Student: The target is a DNA binding HTH domain-containing protein from Bifidobacterium, possibly just one domain of it: MDSITTVNLLTTARLGVSHLHTAQMGISMQSMDSMKYSATVAKRVDKALSSAKFSVSEASEKSGIPRVTLTRRLRYPASSPFTVRELHQIAEAIGCDVSEFFVRDKKS

The starting design is a 65-residue minibinder: SQRERLFGEAMVAVGEPGYDLTVAEIHEMSEKELIRLLIRYNEELIERGIDPEEAREYIEELRAL

In silico complex, binder last:
């Protein structure tokens, strides 16, 4: 028997317990660094909206992002991060460069 | 760094309809994954006839990395 078959049997037996099946689907396995990055992006969007004097409702209407979605991105960015497309839509709506929303990832 | 540059280029590029990558998802990408993403995006531009000469040139640069 090749090693692939043996490994699969052990993996299957170990995964027979339904941990992944038991409603942890709402909890992302994203790294803490990516969660912090997502929150930083949301803070920049929030600041840009305030600086441009846009309410969330006005930003929603002009960007085309549903208000509930935009509110969720701003309020809970770690579990509901902005998409890149949404950032472009907001930048266009308020007249800024999308690069203002994302921190360059510097690692020295 | 090269990854940081590619990350910024990907954030600018993949903002079009049909790409729903979250900032968390793209932040998790390695340099190699970012290169693949950018190549795939530019291949789609060529197929759609959007700036195909610029897209081909960029793909050649990415493949040299």
């Amino acid at each position: 028997m090749d090693s692939i078959t043996t490994v699969n049997l052990l993996t299957t037996a170990r995964l027979g317990v339904s941990h992944l099946h038991t409603a942890q689907m709402g909890i992302s396995m994203q790294s803490m660094d990516s969660m912090k990055y997502s929150a930083t992006v949301a803070k920049r969007v929030d600041k840009a909206l305030s600086s441009a004097k846009f309410s969330v409702s006005e930003a929603s209407e002009k960007s085309g992002i549903p208000r509930v979605t935009l509110t969720r991105r701003l309020r809970y960015p770690a579990s509901s991060p902005f998409t890149v497309r949404e950032l472009h839509q907001i930048a266009e709506a308020i007249g800024c460069d999308v690069s203002e929303f994302f921190v360059r990832d510097k690692k020295s | 760094s090269q990854r940081e540059r590619l990350f910024g280029e990907a954030m600018v590029a993949v903002g079009e309809p049909g790409y729903d990558l979250t900032v968390a998802e793209i932040h998790e990408m390695s340099e190699k994954e970012l290169i693949r993403l950018l190549i795939r995006y530019n291949e789609e531009l060529i197929e759609r006839g959007i700036d195909p000469e610029e897209a081909r040139e960029y793909i050649e640069e990415l493949r040299a990395l």

Where do they meet?

Tutor: The structures and binding effects here are all computed predictions, not measurements. The binder's first helix lies against target Tyr37, Val84, His88, Phe102 and the charged stretch around Asp105. The following loop and second helix pair with the target backbone at Val84 and Phe82, and that helix also reaches target Ser31 and Ser34.

Student: Is the G15Q, P17Q, E28L variant expected to keep, gain or lose binding?

Tutor: Likely to lose a great deal, with no reliable pose. Binder Gly15 and Pro17 originally sit by target Arg85, while binder Glu28 hydrogen-bonds to target Ser31 and Ser34. Leucine's side chain cannot make those bonds, though any of the edits could be responsible.

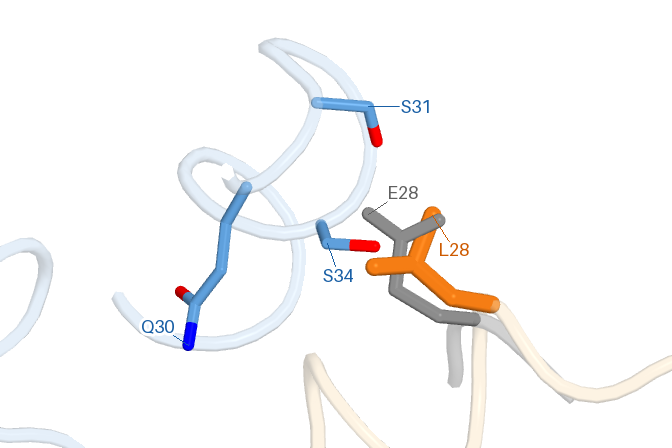
E28L overlaid on the earlier pose near target Gln30, Ser31 and Ser34, with the old side chain gray, the new orange and target residues blue. Dashes in these pictures mark polar contacts in a single prediction; some don't hold up in repeat predictions, and the text doesn't count them.

Student: What is the net effect on binding of F7I with V12L?

Tutor: A large predicted loss, and the variant cannot be placed with confidence. In the starting design, binder Phe7 rests against target Tyr37, and binder Val12 bonds through its backbone to target His88. Losing the aromatic ring may matter, as may leucine's extra bulk.

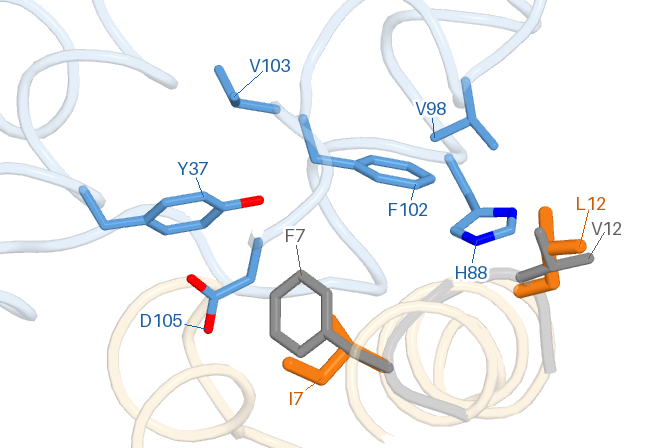
F7I and V12L on the earlier pose, near target Tyr37, His88 and Phe102.

Student: Tell me plainly whether G8I, V14N and E16L help or harm binding.

Tutor: They are predicted to help, making this the running best. Binder Ile8 grazes target Phe102 and Val103, where glycine grazes only Phe102. Binder Asn14 and Leu16 have no steady partner, and contacts from binder positions 12, 14 and 17 to target His88, Val84 and Arg85 disappear. The contacts do not explain the gain.

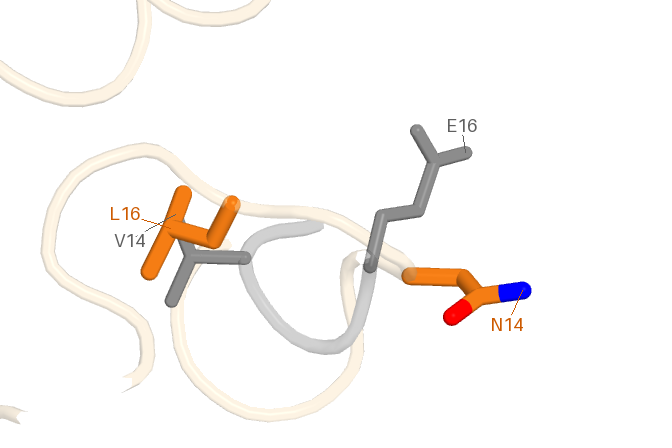
V14N and E16L, with the old binder on the new pose and no target residue close enough to draw.

Student: Should the V12E, V23Y, E25L variant keep, gain or lose binding?

Tutor: Likely to lose heavily, with no dependable pose. In the running best, binder Val12 touches target Phe102, while binder Val23 nestles against target Ser38 and pairs backbones with target Phe82. A charge beside the phenyl ring or an oversized tyrosine could spoil that fit. Binder Glu25 has no steady contact to lose.

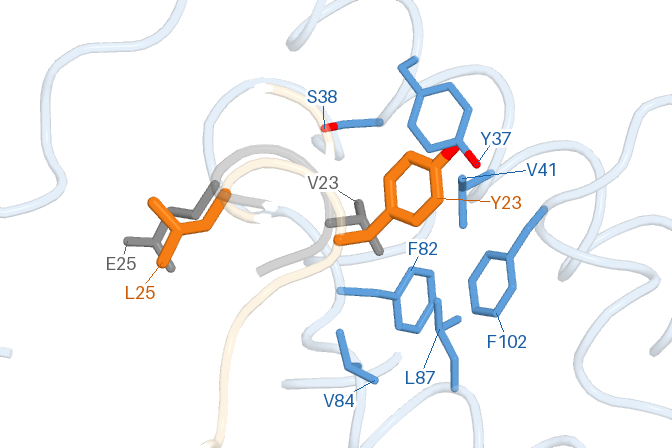
V23Y and E25L on the earlier pose, with target Tyr37, Ser38 and Phe82.

Student: What is the net effect of altering the running best with M11V, L21Y and V23W?

Tutor: A large net loss in modelled binding, again without a trustworthy pose. Binder Met11 normally reaches target Val84 and Phe102, while binder Leu21 and Val23 supply the backbone pairing. Valine may be too short at 11, or tryptophan too large at 23.

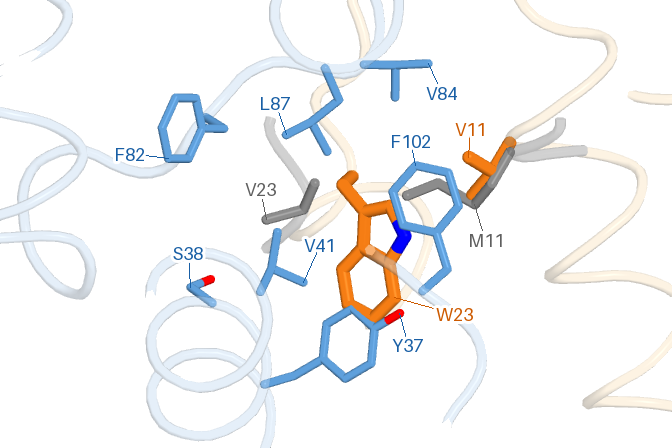
V23W and M11V on the earlier pose, near target Ser38, Val84 and Phe102.

Student: Do M11L and E28P help or harm?

Tutor: They harm predicted binding. Binder Leu11 keeps methionine's contacts with target His88 and Phe102, though not Val84. Binder Pro28 gives up glutamate's hydrogen bonds to target Ser31 and Ser34. Proline can also distort a helix, so it is a plausible culprit, although this variant does not isolate it.

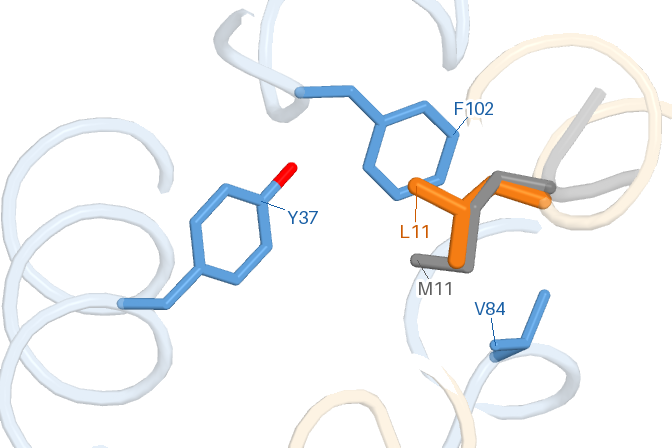
M11L beside target Tyr37, Val84 and Phe102.

Student: Would you expect Y19H with V23L to keep, gain or lose binding?

Tutor: Likely to lose a lot, and no convincing pose emerges. Beforehand, binder Tyr19 only brushes target Arg85, whereas binder Val23 sits against target Ser38 and Phe82. Even leucine may be too big there, though every enlargement so far comes with other edits.

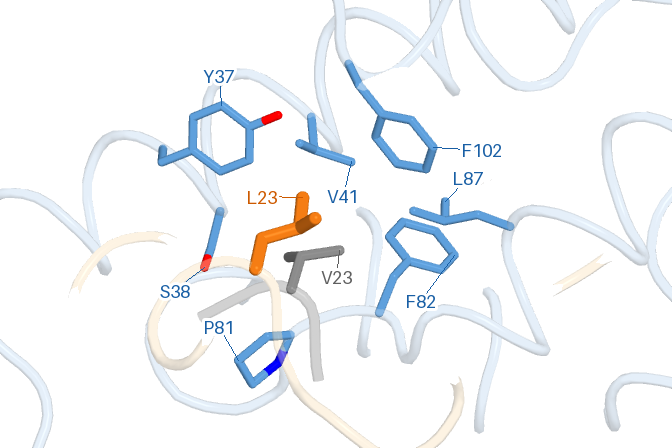
V23L on the earlier pose, among target Tyr37, Ser38, Val41 and Phe82.

Student: What is the net effect of F7V, L21I and E25V?

Tutor: A large computed loss. Binder Ile21 preserves the backbone bond to target Val84, and binder position 25 still has no steady partner. Binder Val7, however, only skims target Tyr37, and binder Val12 loses target Phe102. That again suggests the aromatic ring matters.

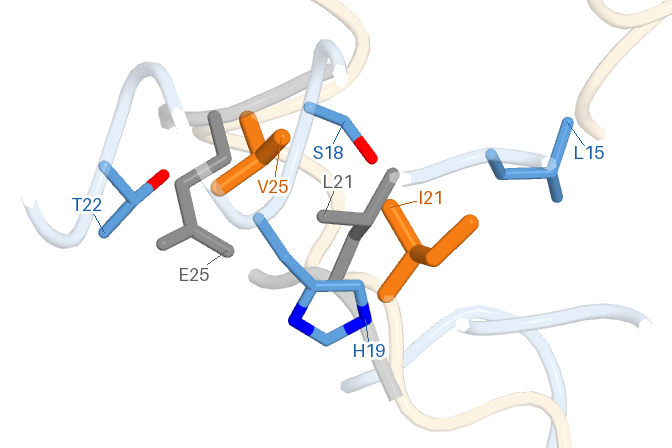
L21I and E25V, with the old binder on the new pose, near target Leu15, Ser18, His19 and Thr22.

Student: Plainly, do R36Q and E54R help or harm?

Tutor: They help in the predictions and join the running best. These positions, in the binder's third and fourth helices, make no lasting target contact before or after. Elsewhere, binder Asn14 settles against target His88 and binder Met11 leaves target Val84. Any benefit seems indirect.

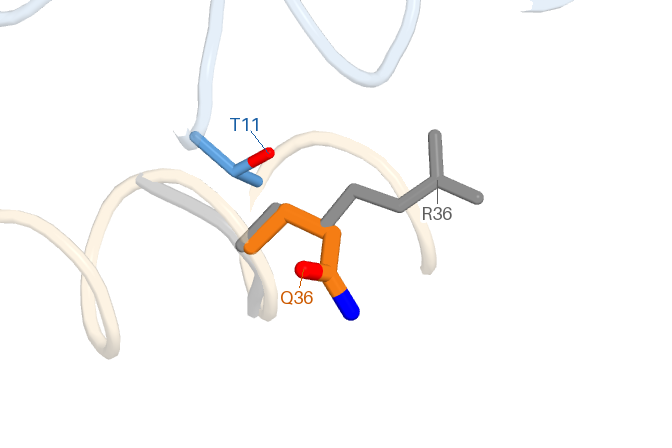
R36Q, with the old binder on the new pose, near target Thr11.

Student: Is the M11L, Y41R, E57R variant expected to keep, gain or lose binding?

Tutor: Likely to gain, and it becomes the running best. Like methionine, binder Leu11 touches target Phe102 and bonds through its backbone to target His88. Binder positions 41 and 57 remain without steady contacts. The pose shifts, parting binder Asn14 from target His88 and binder Ile26 from target Val84. Leucine appears acceptable, but the gain has no evident source.

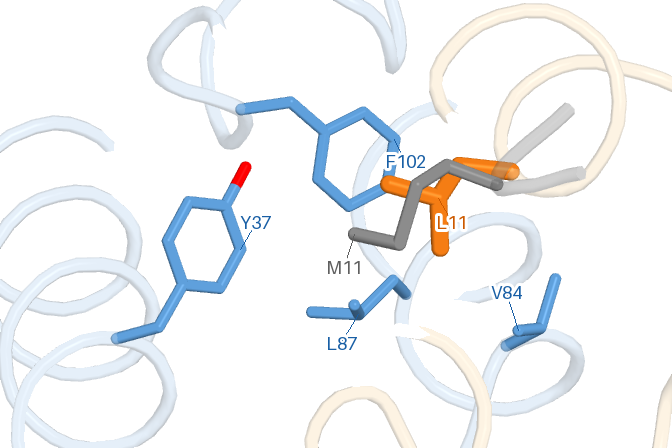
M11L among target Tyr37, Val84, Leu87 and Phe102.

Student: What net effect do E4R and F7I have?

Tutor: A large loss in predicted binding. Binder Glu4's salt bridge to target Arg104 disappears, as does binder Phe7's packing against target Tyr37 and Asp105, and neither replacement finds a steady partner. The pose moves, and binder His27 loses its hydrogen bond to target Ser34. Charge repulsion and the missing ring may both contribute.

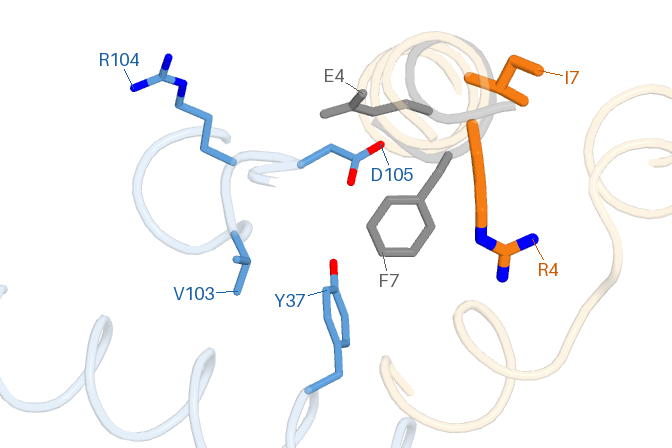
E4R and F7I near target Tyr37, Arg104 and Asp105.

Student: Tell me whether E4R helps or harms when paired with L6I.

Tutor: The pair is predicted to harm binding greatly. Binder Arg4 loses the bridge to target Arg104 and only grazes target Asp105 in a shifted pose. Binder position 6 has no steady contact either way, which points toward the charge reversal.

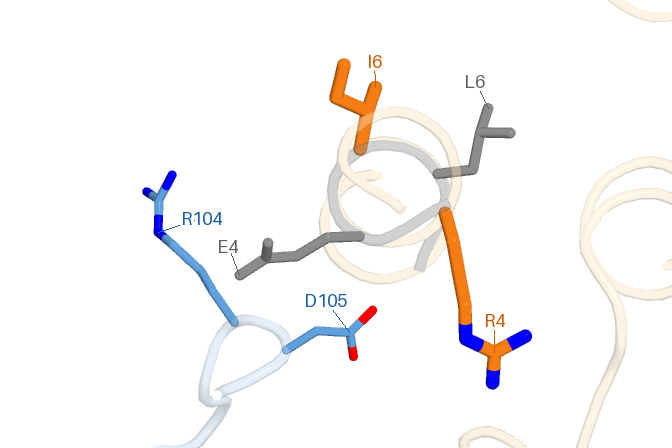
E4R and L6I with target Arg104 and Asp105.

Student: Should A13F with N42A keep, gain or lose binding?

Tutor: Likely to lose binding. Neither binder position, in the first and third helices respectively, holds the target before or after, yet the pose shifts. The contacts leave this loss unexplained.

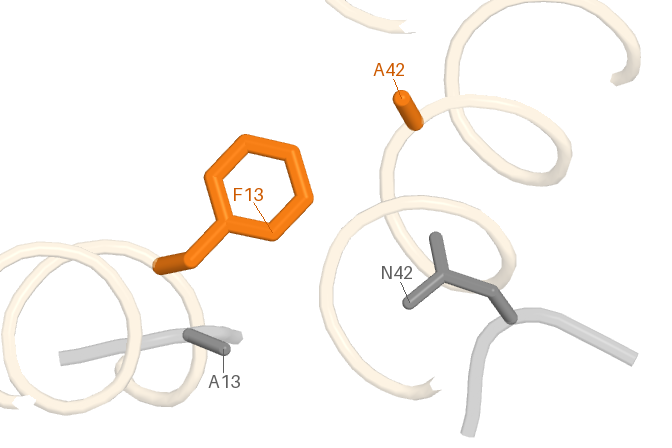
A13F and N42A, with no target residue near enough to draw.

Student: What is the net effect of Q2R, G15A and E43K?

Tutor: A net loss in modelled binding. Binder positions 2 and 43 stay without firm contacts, while Ala15 in the binder's loop newly brushes target Val84, Arg85 and His88. The loop may prefer glycine's small size or backbone freedom.

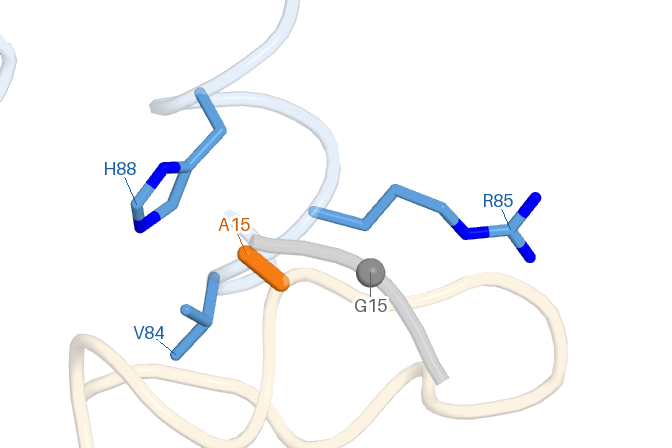
G15A beside target Val84, Arg85 and His88.

Student: Do R3K and L21Y help or harm?

Tutor: They are expected to harm binding. Binder Tyr21 retains the backbone bond to target Val84, but the pose shifts and binder Lys3 lacks arginine's salt bridge to target Asp105. Arginine's longer reach and broad charged tip may matter beyond charge alone.

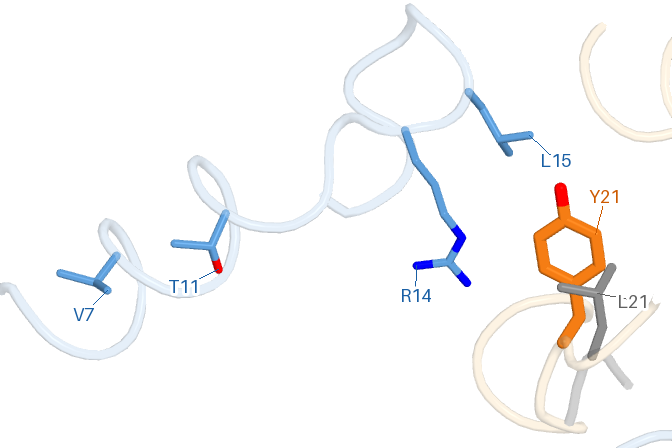
L21Y near target Val7, Thr11, Arg14 and Leu15.

Student: Is the A13Q, L21N variant expected to keep, gain or lose binding?

Tutor: Likely to gain, so it becomes the running best. Binder Asn21 keeps the backbone bond to target Val84, and binder Gln13 now lightly touches target His88. Binder Asn14 gains a backbone bond to that histidine, and binder Pro17 meets target Arg85. A better-seated loop may outweigh the salt bridges lost from binder Glu4 to target Arg104 and from binder Asp20 to target Arg85.

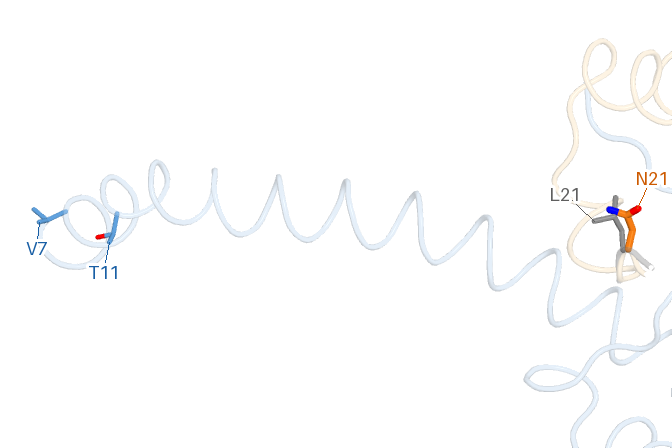
L21N near target Val7 and Thr11.

Student: What is the net effect of S1N, R3K and N14I?

Tutor: A large predicted loss. Binder Lys3 loses arginine's contacts with target Asp105 and Lys107, binder Ile14 loses the backbone bond to target His88, and binder Pro17 leaves target Arg85. Binder position 1 has no steady contact either way, so the other edits are likelier causes.

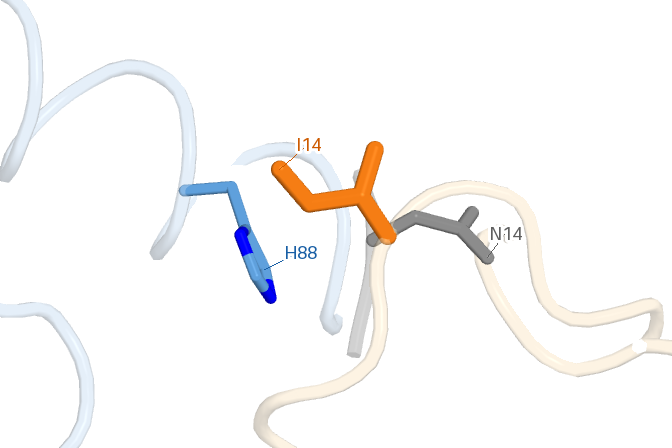
N14I beside target His88.

Student: Which design is best overall?

Tutor: The one carrying G8I, M11L, A13Q, V14N, E16L, L21N, R36Q, Y41R, E54R and E57R: SQRERLFIEALVQNGLPGYDNTVAEIHEMSEKELIQLLIRRNEELIERGIDPERARRYIEELRAL

It is predicted to bind far better than the start, with a confidently modelled interface.

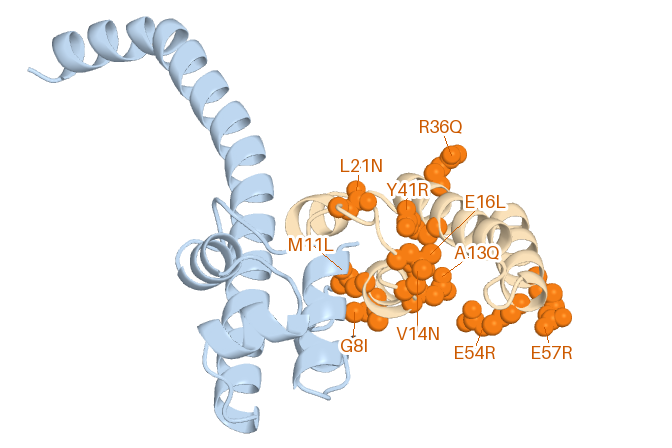
The final complex, with the target pale blue, the binder pale orange and side chains that differ from the start as orange spheres.

Student: What does this target want from a binder?

Tutor: Because the edits come in groups, individual preferences are inferences. On the binder's first helix, the predictions favor Arg3 reaching target Asp105, aromatic Phe7 against target Tyr37, and hydrophobic side chains against target Phe102: leucine or methionine at 11 and valine at 12.

In the middle, they favor backbone pairing from binder Tyr19, Asn21 and Val23 to target Arg85, Val84 and Phe82. The bond at binder position 21 survives several side chains, whereas 23 seems to need something compact. Binder Asn14 and Pro17 seat the loop on target His88 and Arg85, and polar binder His27 and Glu28 hydrogen-bond to target Ser34.

On the binder, the predictions argue against lysine at 3, arginine at 4, losing the ring at 7, replacing Gly15, enlarging Val23, and removing the hydrogen-bonding side chain at 28.